# Mutating a minibinder against a HicB-like antitoxin

The target is the HicB-like antitoxin of toxin-antitoxin system domain-containing protein from Candidatus Shapirobacteria.

Target sequence: MVNQSFKIILEQDEDGVFVASVPAVPGCFAEGKTYEKVMENIKEALSLCLDVANKDKDYHAKIDWSDGNKSKFFGIVNLNMPMLAC

Starting binder: SKRRSARRKFRKANLALLKKMAKLLKLSDDGSSKDELREAISELEEISDAADEILEALDESDDSSWRDSFREIKEFARGVIERVRAKLKAA

Predicted starting complex, target first:
Amino acid sequence: MVNQSFKIILEQDEDGVFVASVPAVPGCFAEGKTYEKVMENIKEALSLCLDVANKDKDYHAKIDWSDGNKSKFFGIVNLNMPMLAC
Amino acid sequence: SKRRSARRKFRKANLALLKKMAKLLKLSDDGSSKDELREAISELEEISDAADEILEALDESDDSSWRDSFREIKEFARGVIERVRAKLKAA
């Protein structure tokens, strides 16, 4: 059996709460006050979504099962440029 | 603020919807009693209805992908309910 992988988008909102989502899987998102907690919660949410997909062909068809085989995404970073005002 | 509260309520409602949908599908596959299936349908419908109010509170520009995903999940839930109801009627 081959493990299935999915990309996760992780953000922090203005209150510092972590919010995670799995773009390939409809309705799969979670939140947590710490990085560790949101990672636990998104795994739980994803497990529920996969349970549904195992029993509902229409939902199964909406998941992008190829997401783990696409180009790797490492993140978004801020680039600060020192600019001279003239 | 009102938007942060709505987003949090939306995420909770979405998780509850997934849980109830998974429960209904499992009960159906396990050949559970008609009373159990009717109760699970009612629970799923209640969550879906409550979530509609939360969905209307979300700002269209800020949460459009999550809102669209939630609408899609609701359509899947409706389809599951219809299939289980058809089984109940045929039995």

All structures and binding effects here are predictions from computer models, not measurements.

## R11E

Due to R11E, the predicted interaction is undermined. In helix 1 of the binder, Arg11 lies against target Val19 and Phe29 and forms a salt bridge with Glu31. Glutamate shifts toward target Ala30 and Glu31, putting two negative charges close together. That repulsion and the lost packing probably both hurt, and the starting design remains the running best.

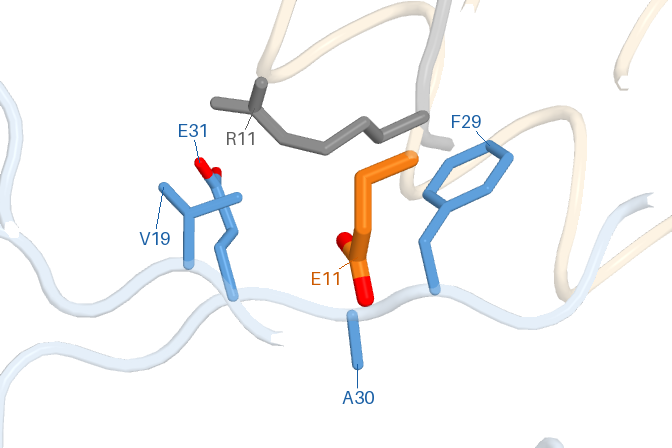
R11E, with the old side chain gray, the new one orange, and target Val19, Phe29, Ala30 and Glu31 blue. Each close-up shows one of several predicted models, with close polar atoms joined by dashes; the description keeps to bonds found in a majority of the models.

## F76S

F76S leaves the binder's modelled hold about as it was. Phe76, in helix 3, rests on target Asp58, Tyr59 and Lys62, while serine reaches only Tyr59. Binder Val80 settles against target Asp56, which may offset the missing ring. The mutation is not carried forward.

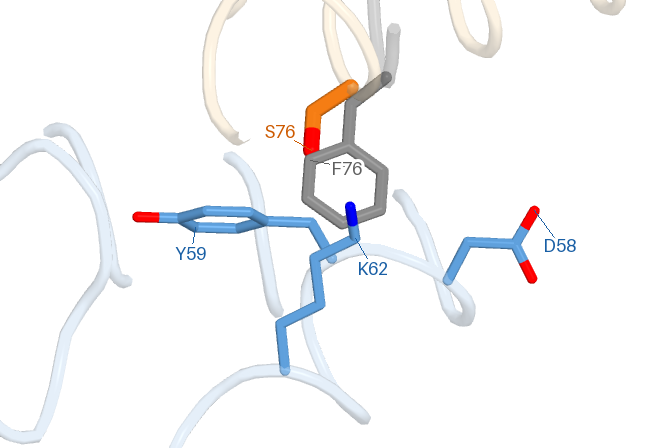
F76S beside target Asp58, Tyr59 and Lys62.

## V80A

In the V80A variant, the binder's computed hold is far weaker. Val80, in helix 3, only grazes target Asp56, and the variant cannot be placed reliably, so the contacts don't explain the size of the loss. Valine's bulk may help support this end of the interface.

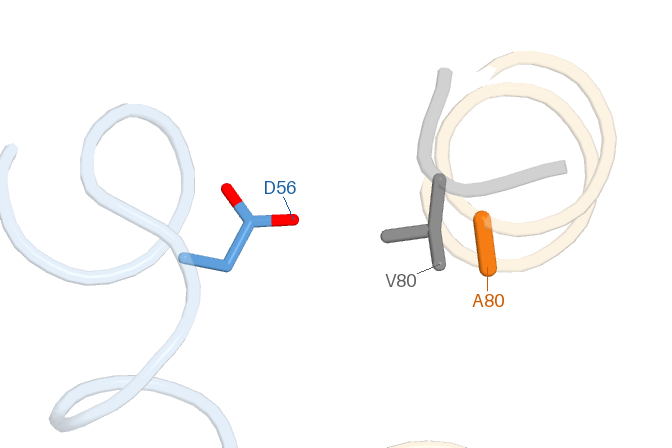
V80A laid onto the earlier design's pose, near target Asp56.

## R4E+L25T+E72D

Due to R4E+L25T+E72D, the interaction is predicted to weaken. Binder Arg4 lies along target Glu14 and pairs with Asp15, so glutamate there faces acids that should repel it. Binder Asp72 loses the salt bridge to target Lys62, while Thr25 keeps leucine's contacts with target Val52 and Lys55. The charge reversal is a plausible cause, but it is not tested alone.

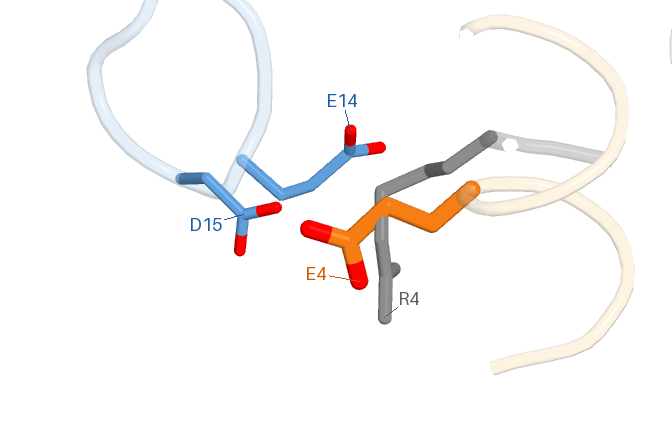
R4E next to target Glu14 and Asp15.

## R7K+N14P+F76Y

R7K+N14P+F76Y leaves the predicted hold looser than that of the running best. Binder Lys7 loses arginine's salt bridge to target Glu14. Proline removes the hydrogen bond from binder Asn14 to the backbone of target Gly27 and may also distort helix 1. Tyrosine keeps the partners of binder Phe76, so suspicion falls more on the helix 1 mutations.

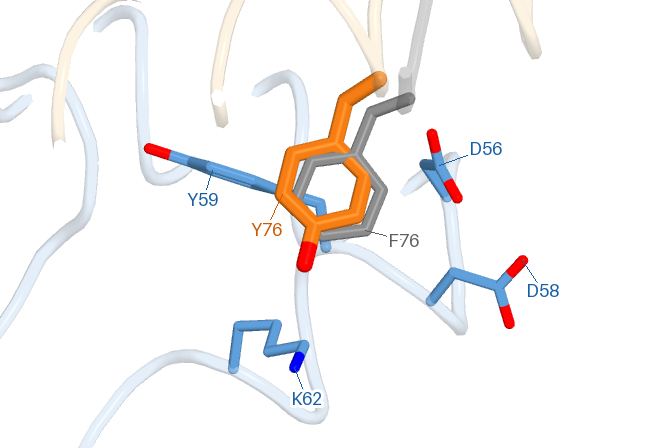
F76Y among target Asp56, Asp58, Tyr59 and Lys62.

## L18W

In the L18W variant, the binder's expected hold is weaker. Leu18, in helix 1, sits against Cys49 on a target helix. Tryptophan may be too bulky for that space, though the variant has no trustworthy pose to confirm this.

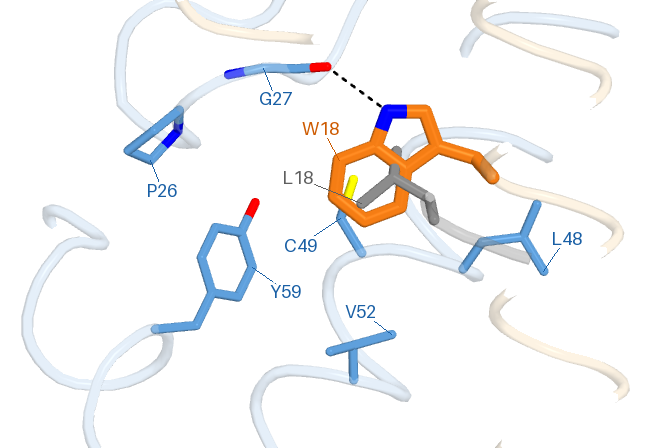
L18W with target Leu48, Cys49, Val52 and Tyr59.

## R11F+W66R+A77G

Due to R11F+W66R+A77G, the modelled interaction is reinforced, and this becomes the running best. Binder Phe11 gives up the salt bridge to target Glu31 but spreads across the strand residues Val19, Phe29, Ala30 and Glu31, a largely nonpolar patch that should suit a ring. In helix 3, Arg66 only brushes target Val19 and Phe29, which tryptophan covered, and position 77 makes no lasting contact either way. Phe11 is an appealing explanation, but the credit belongs to the set.

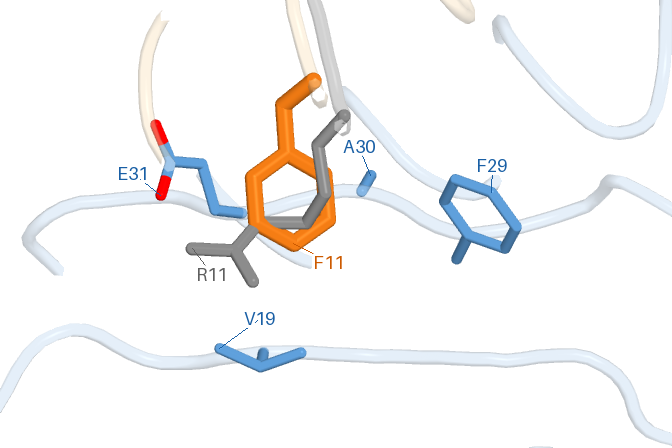
R11F against target Val19, Phe29, Ala30 and Glu31.

## K26E+E72D+F76S

K26E+E72D+F76S leaves the computed hold looser. Binder position 26 loses its faint contact with target Lys55, Asp72 trades target Pro26 for a salt bridge with Lys62, and Ser76 again reaches only target Tyr59. Binder Arg7 also parts from target Glu14. F76S alone is about neutral in the starting design, so the cost may come from the other mutations or the new context.

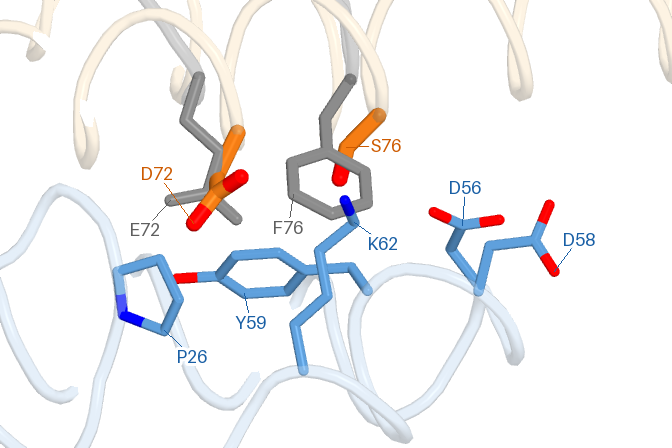
F76S and E72D near target Pro26, Asp58, Tyr59 and Lys62.

## F76I

In the F76I variant, the predicted hold is essentially unchanged. Isoleucine meets target Asp58, Tyr59 and Lys62 just as phenylalanine does, again suggesting that this site needs no aromatic ring. Binder Glu72 gains contact with target Lys62, while binder Met21 slips off target Val52. The running best keeps Phe76.

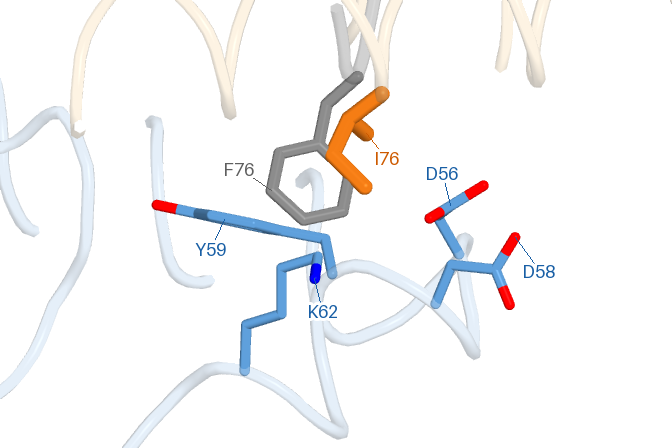
F76I beside target Asp56, Asp58, Tyr59 and Lys62.

## N14T

Due to N14T, the computed interaction is undermined. Threonine still touches target Gly27 but loses asparagine's hydrogen bond to that backbone, along with its contact with target Phe29. The salt bridges from binder Arg7 and Lys19 to target Glu14 and Glu44 also go. Asparagine's longer amide probably reaches the target loop in a way that threonine cannot.

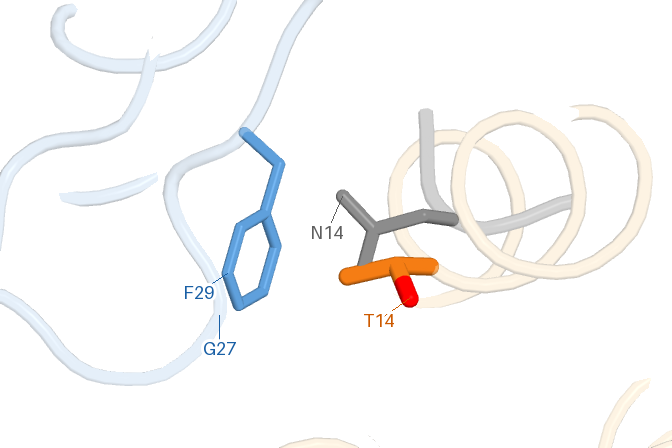
N14T at target Gly27 and Phe29.

## L25M+E72R+R83D

L25M+E72R+R83D leaves the modelled hold far looser. Binder Met25 keeps the contacts with target Val52 and Lys55, but helix 3 changes more. Asp83 cannot replace arginine's salt bridge to target Asp56, and Arg72 leaves target Pro26 and brings a positive charge near Lys62. Binder Ser69 also loses its hydrogen bond to target Gly27, and binder Arg7 its salt bridges. The charge reversals are likely culprits, though neither is isolated.

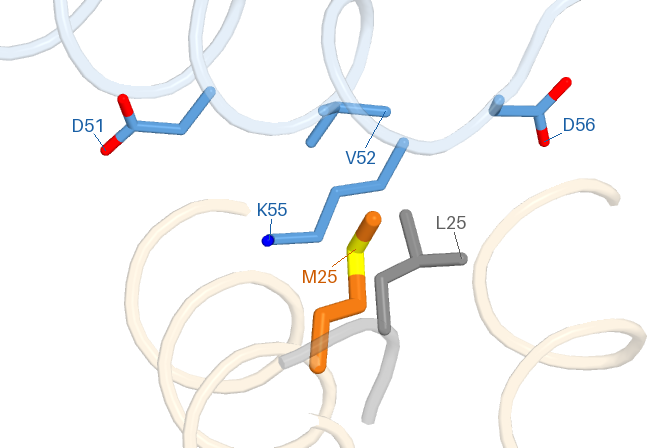
L25M with target Asp51, Val52, Lys55 and Asp56.

## L18M+K19E+D29E

In the L18M+K19E+D29E variant, the expected hold is about the same. Flexible Met18 keeps target Leu48 and Cys49 and extends to Val52 and Tyr59. Meanwhile, binder Glu19 forfeits lysine's salt bridge to target Glu44, and binder Glu29 stays paired with target Lys55. Gains and losses may cancel, and none of these mutations is kept.

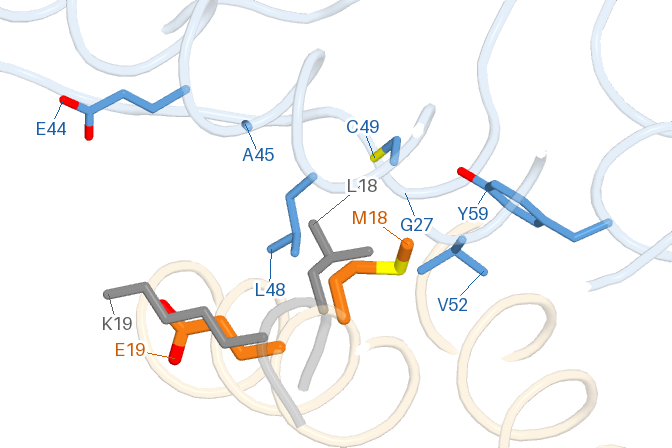
L18M and K19E near target Glu44, Leu48, Cys49, Val52 and Tyr59.

## L15Q+A22P+F70P

Due to L15Q+A22P+F70P, the predicted interaction is severely undermined. In the running best, Leu15 leans on target Glu44, Ala22 skims target Asp51 and Val52, and Phe70 skims target Phe29. The variant gives no dependable pose. Proline interrupts a helix's backbone hydrogen bonds, so placing it in both contact helices probably damages the scaffold, and the polar Gln15 may add to the cost.

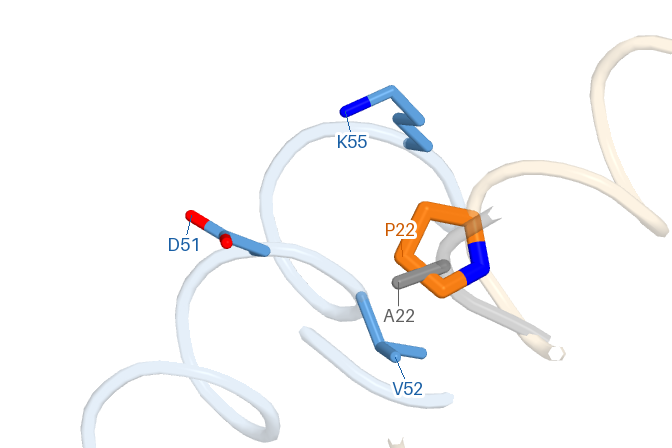
A22P alongside target Asp51, Val52 and Lys55.

## D29E

D29E leaves the computed hold much as it was. Either acid at this binder position forms a salt bridge with target Lys55, although glutamate no longer nestles against it. Binder Arg83 gains a hydrogen bond to that lysine's backbone. Side chain length seems to matter little here, and Asp29 stays.

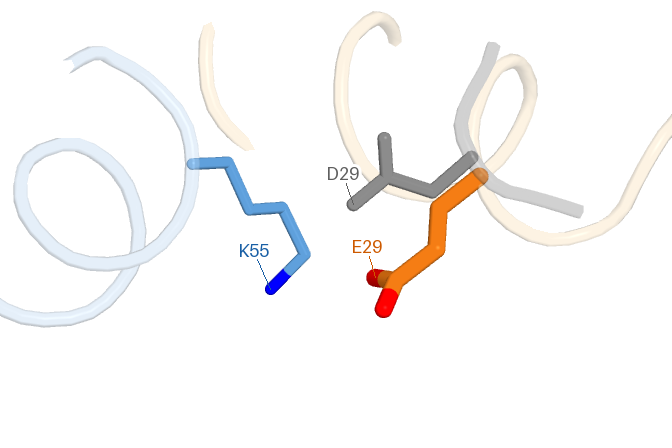
D29E facing target Lys55.

## V80I

In the V80I variant, the binder's predicted hold is stronger, making it the running best. Isoleucine only lightly touches target Val52 and Asp56, while binder Ile73 replaces Glu72 against target Pro26. These contacts explain little, but the large loss with alanine and the gain with isoleucine suggest that nonpolar bulk helps at position 80.

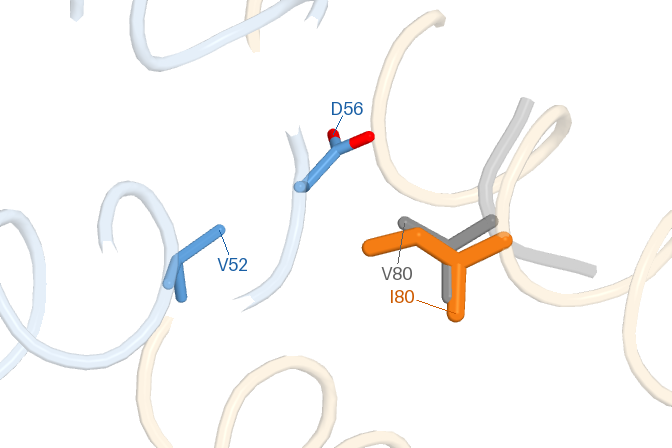
V80I near target Val52 and Asp56.

## R7N+F11W+L25R

Due to R7N+F11W+L25R, the modelled interaction is greatly weakened. With no reliable placement for the variant, only the old contacts offer clues. Asparagine cannot keep binder Arg7's salt bridge to target Asp13, tryptophan may overfill the patch around target Val19 and Phe29, and arginine puts a positive charge where binder Leu25 meets target Val52 and Lys55. Any of these could contribute.

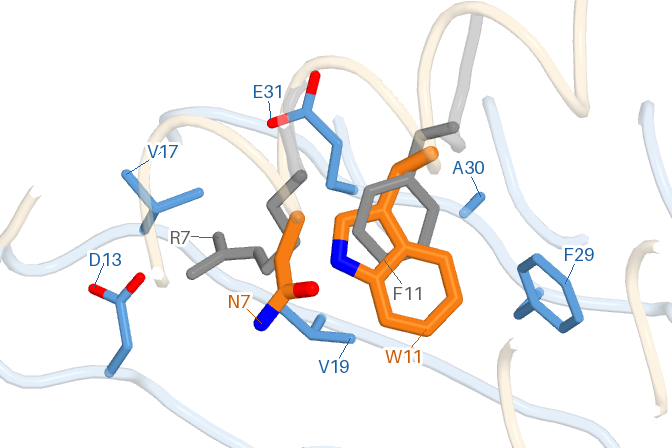
F11W and R7N with target Asp13, Val19, Phe29 and Glu31.

## F10M+L15F+E39A

F10M+L15F+E39A leaves the predicted hold tighter, and the set joins the running best. Binder Phe15 keeps leucine's contacts with target Glu44 and Ala45 and also reaches Leu48. Met10 stays on target Phe29, and position 39, in helix 2, has no stable target contact before or after. Binder Arg66 now pairs with target Glu11 and Ile80 settles on target Asp56, although Lys19 loses its bridge to target Glu44. Broader coverage of the target helix may drive the gain, but no variant separates the mutations.

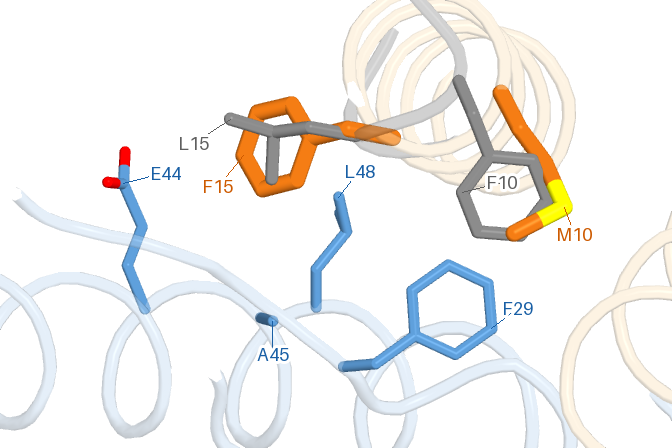
L15F and F10M against target Phe29, Glu44, Ala45 and Leu48.

## I73V

In the I73V variant, the computed hold is roughly unchanged. Binder Ile73 sits against target Pro26, Gly27 and Tyr59, whereas the shorter valine only grazes Pro26 and Gly27. The contacts don't explain why this costs so little, and the mutation is not kept.

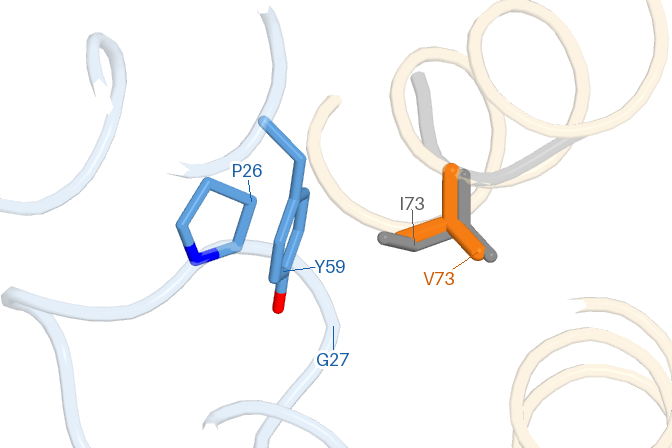
I73V beside target Pro26, Gly27 and Tyr59.

## F10M+R11F+L15F+E39A+W66R+A77G+V80I

The overall best design carries these mutations. It is predicted to bind far better than the starting design, and its interface is modelled with confidence.

Final binder: SKRRSARRKMFKANFALLKKMAKLLKLSDDGSSKDELRAAISELEEISDAADEILEALDESDDSSRRDSFREIKEFGRGIIERVRAKLKAA

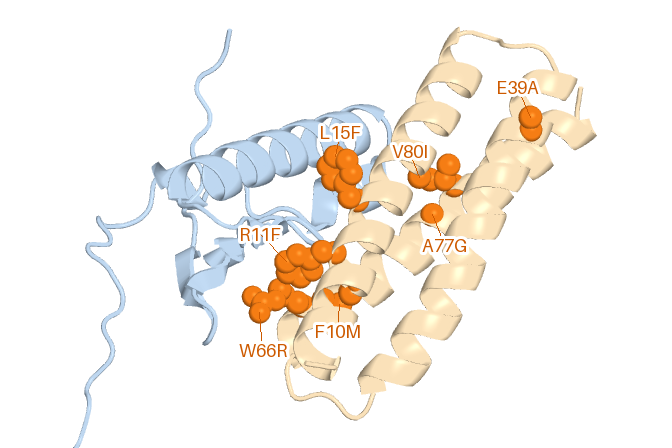
The whole final complex, with the target pale blue, the binder pale orange, and side chains that differ from the start as orange spheres.

## What this target wants from a binder

The predictions favor a nonpolar face on binder helix 1. Met10 and Phe11 cover the target strands around Phe29, while Phe15, Leu18, Met21 and Leu25 follow the target helix from Glu44 to Lys55. Both phenylalanines arrive with other mutations, so their individual value is inferred. On helix 3, isoleucine is the favored residue tried at position 80, while positions 73 and 76 tolerate smaller side chains.

The favored polar contacts are hydrogen bonds from binder Asn14 and Ser69 to the backbone of target Gly27, with the more direct evidence for Asn14. Around them, the best model matches charges. Binder arginines 4, 7, 8 and 66 meet the target's acidic Glu11, Asp13, Asp15 and Glu31, Arg83 meets target Asp56, and acids at binder positions 29 and 72 meet target Lys55 and Lys62.

The predictions argue against glutamate at binder position 11, threonine at 14, tryptophan at 18 and alanine at 80. On the less direct evidence of combined mutations, they also disfavor acids at positions 4 and 83 and prolines within the contact helices.